Student: What surface does this nanobody cover on its target, a NIPSNAP domain-containing protein from Bacteroidota?

Target: MKFKIFFLTLLFCCISFSQSNERITTIETVEILYGKEEEAIYYFQNNWKKLRARAIEKEYIHSFQLMKTSFSSETPFHIILVTTYTNKEQYKNREKHFTELIKASGGLKLLNDKKPNELRKSVFSVEGANHLE

Starting binder: EVQLVESGGGLVQPGGSLRLSCAASGFTFSDFVMSWVRQAPGKGLEWIGRIWFDGSTDYNPSLKSLVTISRDNSKNTLYLQMNSLRAEDTATYYCARELMSKGYTEYWGQGTTVTVSS

Computed backbone of the complex, before any changes:
């Protein structure tokens, strides 16, 4: 009896440890173009954030963060976009998954018909960072 | 390595037709939304349209009657059919792979130039 219980406990610990090492995070930093703050924030809140919330419901991603910075010469970006994938399979399929979600939502919601490339530019990004655990 | 190579450009008479091709390699072509953009001399980029991986399309309303986008996933090739061409359609035409996870479009080639002149 004690040997069987010990074996099951070891198996559970190994499974949990293996899954925690699989997460992959993408970070994108964005400068909002002059005079476009209202349209850019509207875009991120009504498209980027809502798609990530739905992606969590579909188990397409683990988590996300949408953050605003104090813009300066040392931090020359206004927005930080963080998406964390549970594993390599979610990361590999991210374009398919987000394409499905966008099509199901009926497309982008825009303020004043301003598309993302009219509102912001990428400053830098980190693609596919592994988590140290 | 991701590569997109446009071809099929050239000189065409007003009212003529032209079919452009974009050969894709280095990625699973059928998994991506693809688009066409153009740039007339001295002008900014103009979006023409996109084709989803299920073959459905969205077009720039001002160009919708002039263009048809299609894809052949077995050949990793994107197409742009243009009809009733006018002098203002003179431009360099680029194919692009869209990154839906970022809401951002990538452009990967030098494009192919279409000149509409009599």
């Amino acid at each position: 009896m004690k040997f069987k219980i010990f074996f099951l406990t070891l198996l559970f610990c190994c499974i949990s440890f293996s899954q925690s090492n699989e997460r992959i995070t993408t970070i994108e930093t964005v400068e909002i173009l002059y005079g476009k703050e209202e349209e850019a924030i509207y875009y991120f809140q009504n498209n980027w954030k809502k798609l990530r919330a739905r992606a969590i419901e579909k188990e397409y991603i683990h988590s996300f963060q949408l953050m605003k910075t104090s813009f300066s010469s040392e931090t020359p970006f206004h927005i930080i976009l963080v998406t964390t994938y549970t594993n390599k399979e979610q990361y590999k399929n991210r374009e398919k998954h987000f394409t499905e979600l966008i099509k199901a939502s009926g497309g982008l919601k825009l303020l004043n018909d301003k598309k993302p490339n009219e509102l912001r530019k990428s400053v830098f990004s980190v693609e596919g960072a592994n988590h140290l655990e | 390595e991701v590569q997109l190579v446009e071809s099929g450009g050239g000189l065409v008479q007003p009212g003529g037709s032209l079919r452009l091709s974009c050969a894709a390699s280095g990625f699973t072509f059928s998994d991506f939304v693809m688009s066409w953009v153009r740039q007339a001399p001295g002008k900014g980029l103009e979006w023409i349209g996109r084709i989803w991986f299920d073959g459905s399309t969205d077009y720039n309303p001002s160009l919708k009657s002039l263009v048809t986008i299609s894809r052949d996933n077995s050949k990793n090739t994107l197409y742009l059919q243009m009809n009733s061409l006018r002098a203002e359609d003179t431009a360099t035409y680029y194919c692009a792979r869209e990154l839906m996870s970022k809401g951002y479009t990538e452009y990967w080639g030098q494009g192919t130039t279409v000149t509409v002149s009599s």

Tutor: A mostly helical patch, where the target's F98, T99 and I102 lie among the charged R52, E95, K103 and E127. All structures here are computed, so every effect on binding is a prediction, not a measurement.

Student: What about L to V at position 99 and G to F at position 103, in the binder's CDR3?

Tutor: This is a better predicted binder and becomes the running best. Position 99 still only grazes target E95. Where glycine made glancing contacts, the ring meets target Y43, N47, W48, L51, I102 and L108. That burial may help, though neither edit is isolated.

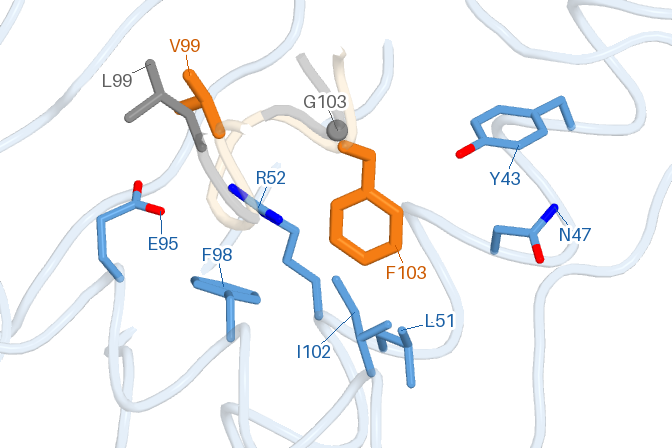
G to F at position 103 and L to V at position 99 near target Y43 and E95, with old side chains gray, new ones orange and target residues blue. These views use one predicted model apiece and draw its polar contacts as dashes; a bond that most other predictions lack is treated as absent in the text.

Student: And M to L at position 100?

Tutor: It is predicted to bind more weakly, so methionine stays. Leucine keeps target E95, T99 and I102 but loses F98, perhaps lacking methionine's flexible reach.

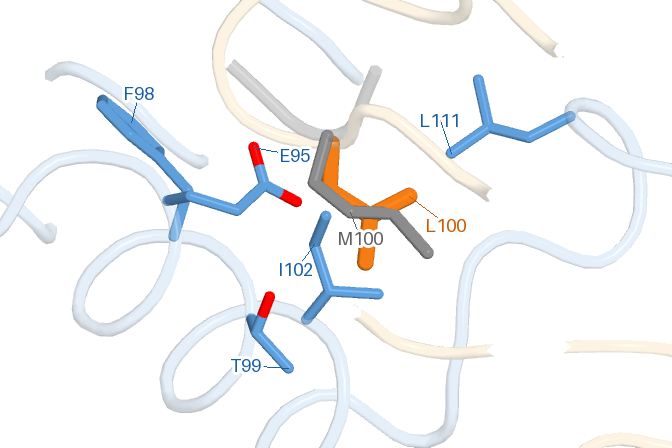
M to L at position 100, beside target F98, T99 and I102.

Student: S to K at position 101?

Tutor: A far poorer predicted binder, which is dropped. Serine hydrogen-bonds to target E95 and rests against R94 and F98. The lysine variant has no reliable placement, so crowding or repulsion from R94 is conjecture.

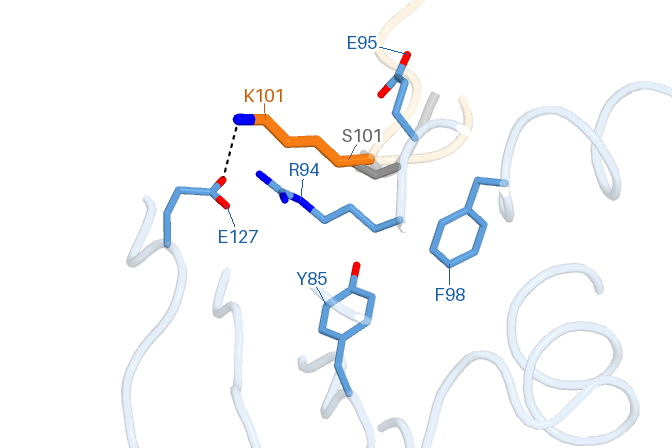
S to K at position 101, near target R94, E95 and F98.

Student: S to D at position 56, in CDR2, with S to L at position 101?

Tutor: The pair is predicted to bind more tightly and is carried forward. Aspartate turns a faint contact with target K103 into a salt bridge. Leucine still lies against target R94 and F98, but gives up serine's side-chain hydrogen bond to E95 and backbone bond to R52. Either edit could supply the gain.

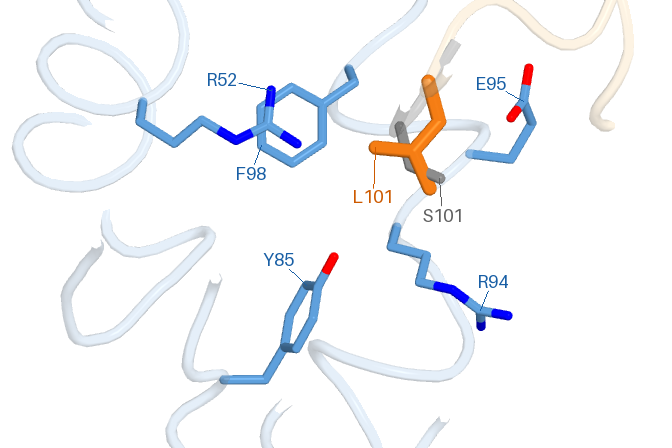
S to L at position 101, among target R52, R94, E95 and F98.

Student: L to S at position 101 and F to G at position 103?

Tutor: That makes a poorer predicted binder, and the running best stands. Serine regains its hydrogen bonds and glycine's backbone bonds to target Y43, but the ring's contact with target L108 disappears. Lost nonpolar surface may outweigh the new bonds.

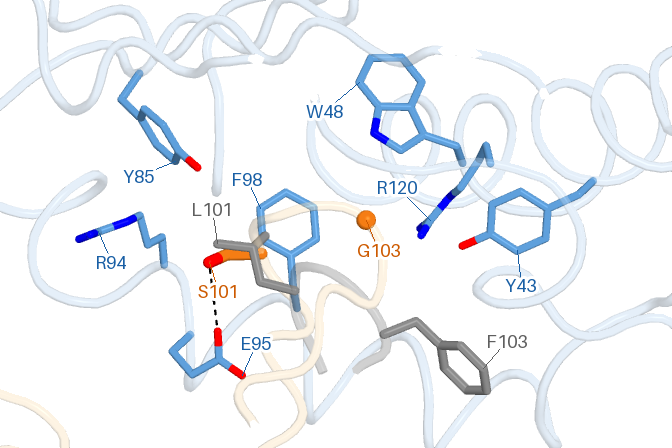
L to S at position 101 and F to G at position 103, near target E95 and Y43.

Student: F to T at position 53, in CDR2, with F to G at position 103?

Tutor: It is predicted to bind far more weakly, so neither is kept. The rings touched target T99 and E100, and L108, respectively. Without them, the modeled complex is too uncertain to interpret.

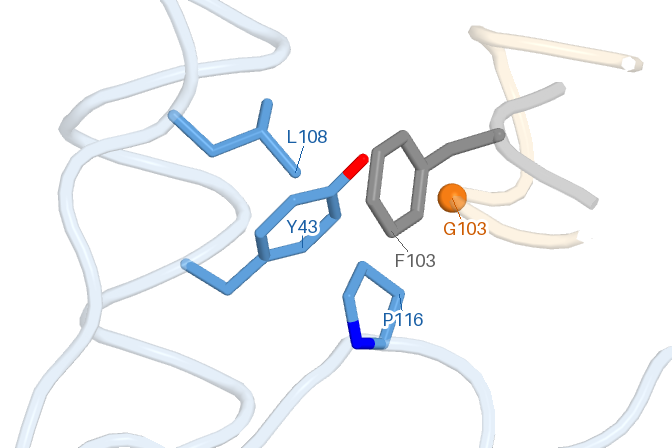
F to G at position 103, laid onto the earlier design's pose near target Y43, L108 and P116.

Student: D to E at position 54 and F to M at position 103?

Tutor: A poorer predicted binder, also set aside. Glutamate preserves the salt bridge to target K103, and methionine reaches target I102 as well as L108. The contacts don't explain the decline.

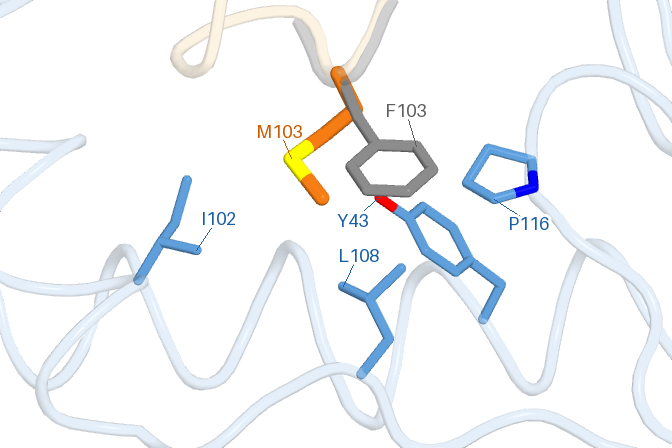
F to M at position 103, beside target I102 and L108.

Student: W to Y at position 52 with D to E at position 56?

Tutor: This variant is predicted to bind more weakly and is dropped. Tyrosine still meets target T99 and K103, and glutamate still pairs with K103. The smaller ring or longer acid may fit less well.

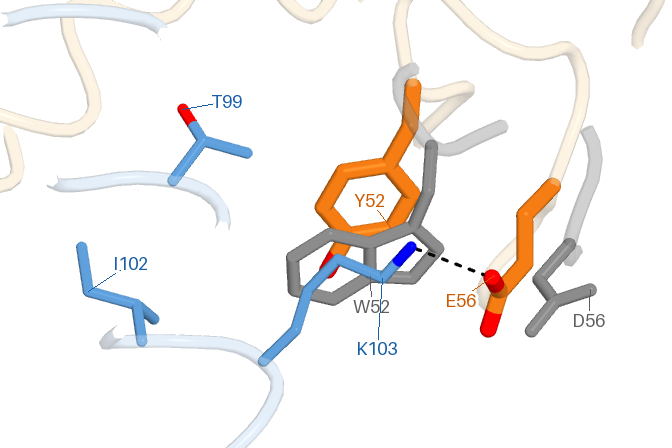
W to Y at position 52 and D to E at position 56, near target T99 and K103.

Student: What if F to T at position 53, L to S at position 101 and F to G at position 103 come together?

Tutor: They give a better predicted binder, the new running best. Threonine only brushes target T99, and glycine Y43 and P116, while serine restores its hydrogen bonds and binder M100 regains target F98. Adding either the threonine or the serine edit thus rescues a pair that lost earlier. The edits seem to depend on one another, in ways the contacts don't explain.

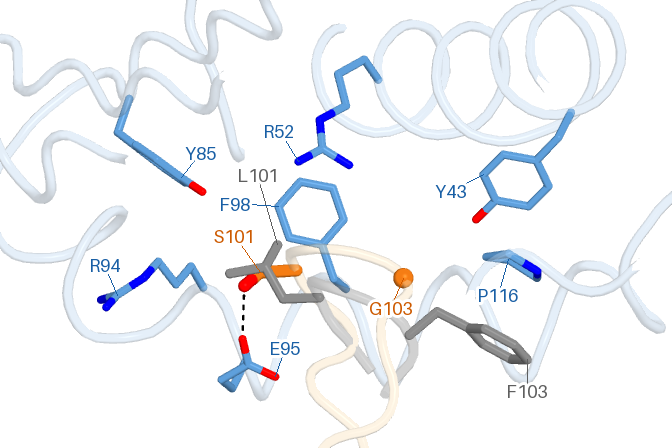
L to S at position 101 and F to G at position 103, near target E95, F98 and Y43.

Student: Y to R at position 104, in CDR3?

Tutor: Predicted binding is about unchanged, so tyrosine stays. It skims target R120 and K121, whereas arginine forms a salt bridge with E28 and a hydrogen bond to S122. The cost of shedding water may cancel those gains.

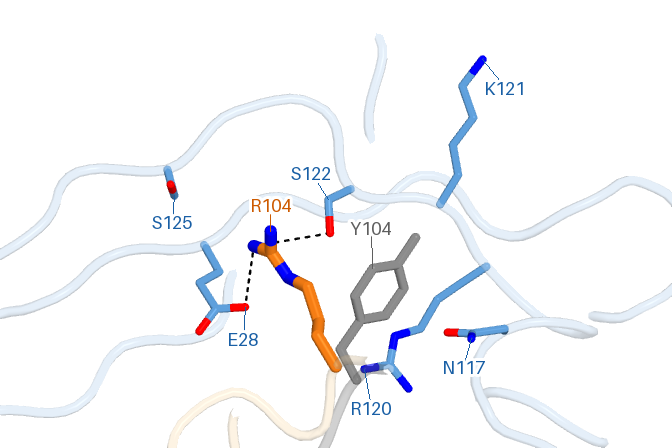
Y to R at position 104, near target E28, R120 and S122.

Student: V to D at position 99 and M to V at position 100?

Tutor: The result is a far poorer predicted binder and is discarded. The binder shifts, and position 100 loses target T99. Aspartate also brings negative charge near target E95 and L111, so both edits are suspect.

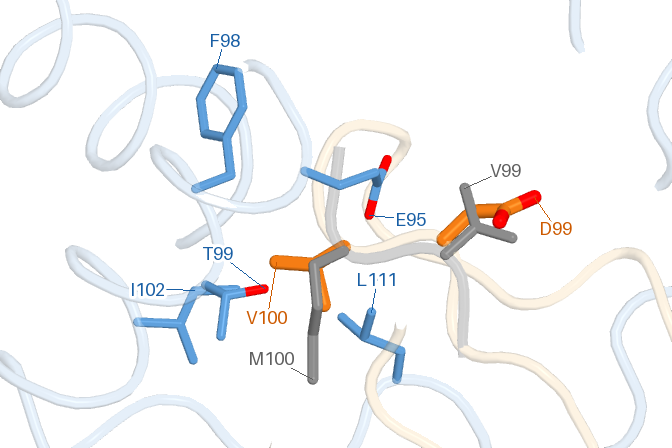
M to V at position 100 and V to D at position 99, near target E95, T99 and L111.

Student: S to D at position 101 with T to V at position 105?

Tutor: It is predicted to bind far more weakly, and neither edit stays. Aspartate gains a salt bridge to target R94 but sits close to E95, plausibly replacing a hydrogen bond with repulsion. Position 105, previously without a steady partner, just grazes target N117.

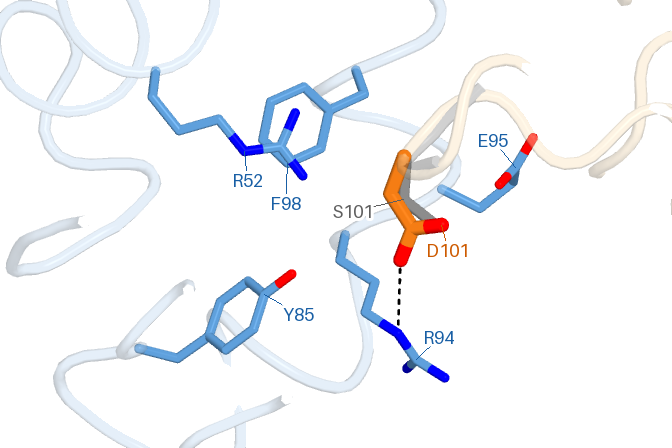
S to D at position 101, beside target R94 and E95.

Student: T to Q at position 53 and S to I at position 101?

Tutor: A much poorer predicted binder, leaving the running best unchanged. Glutamine gains a hydrogen bond to target T99, but isoleucine loses the backbone bond to target R52 and the side-chain bond to E95. Leucine lost those too in a variant that improved, so they are an incomplete explanation.

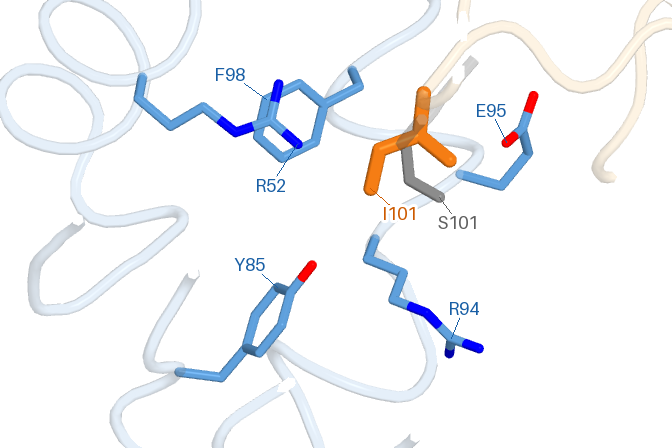
S to I at position 101, near target R52, E95 and F98.

Student: S to V at position 101?

Tutor: This is predicted to bind more tightly and becomes the running best. Valine gives up the hydroxyl's bond but retains backbone bonds to target R52 and E95, and binder Y104 gains a hydrogen bond to target S122. A compact nonpolar group probably suits target F98 and the hydrocarbon stem of R94.

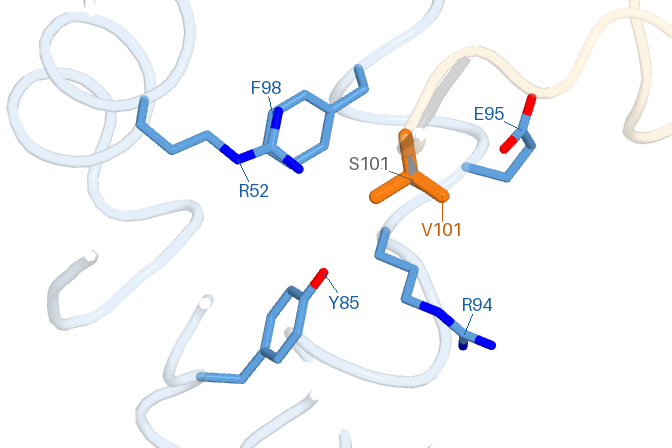
S to V at position 101, among target R52, R94, E95 and F98.

Student: F to Y at position 32, in CDR1, with M to F at position 100 and V to S at position 101?

Tutor: Together they make a poorer predicted binder, and none is kept. Both new rings keep their predecessors' partners and serine again bonds to target E95, but binder Y104 loses its bond to target S122. Giving up valine could alone explain the drop.

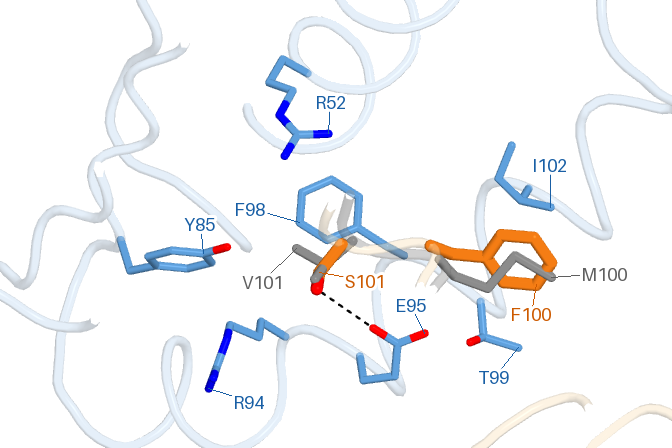
V to S at position 101 and M to F at position 100, near target E95, F98 and I102.

Student: K to P at position 102 and T to V at position 105?

Tutor: The pair is predicted to bind far more weakly and is rejected. Lysine formed a salt bridge with target E127, and threonine's backbone bonded to target N117. The variant cannot be placed with confidence; proline removes the charge and may distort the loop.

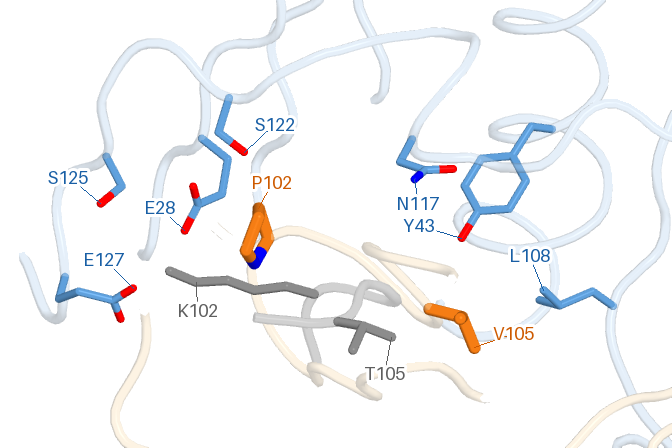
K to P at position 102 and T to V at position 105, near target E127 and N117.

Student: F to K at position 32 with M to V at position 100?

Tutor: A far poorer predicted binder, so the running best holds. Lysine loses the ring's contact with target E95, and valine no longer reaches target I102. Either loss may matter.

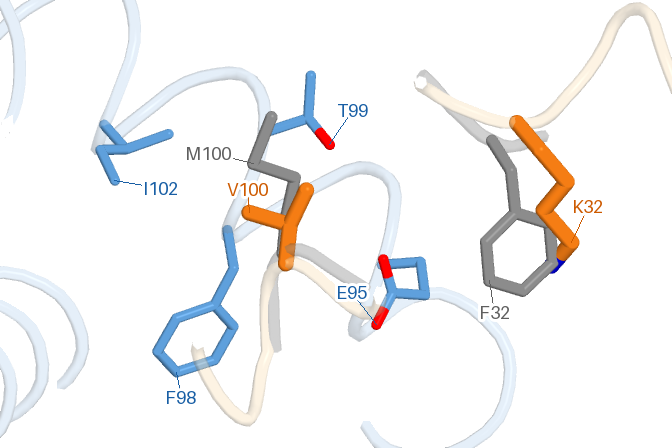
M to V at position 100 and F to K at position 32, near target E95 and I102.

Student: Which variant is best overall?

Tutor: The one carrying T53, D56, V99 and V101, predicted to bind far more tightly than the start, with a confidently modeled interface.

Its sequence: EVQLVESGGGLVQPGGSLRLSCAASGFTFSDFVMSWVRQAPGKGLEWIGRIWTDGDTDYNPSLKSLVTISRDNSKNTLYLQMNSLRAEDTATYYCAREVMVKGYTEYWGQGTTVTVSS

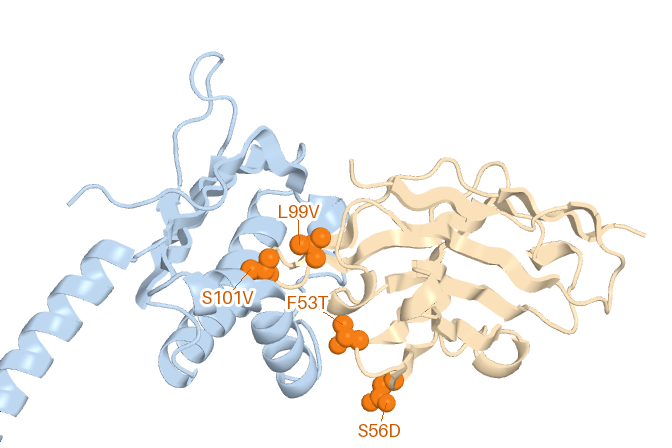
The whole final complex, target pale blue and binder pale orange, with side chains that differ from the start as orange spheres.

Student: So what does this target want from a binder?

Tutor: The predictions favor a long, flexible nonpolar residue, binder M100, against target F98, T99 and I102. Next to it, compact V101 fits against target R94 and F98 while its backbone bonds to R52 and E95.

Complementary charges surround this core: binder D54 and D56 pair with target K103, and binder K102 with target E127. The binder's aromatic F32 and W52 cover the helical surface, while its G103, Y104 and T105 hydrogen-bond to target Y43, S122 and N117.

The predictions disfavor shorter, branched side chains at position 100, charge at 101 and proline at 102, though some of that evidence comes from combined edits. An extra salt bridge does not by itself ensure tighter predicted binding.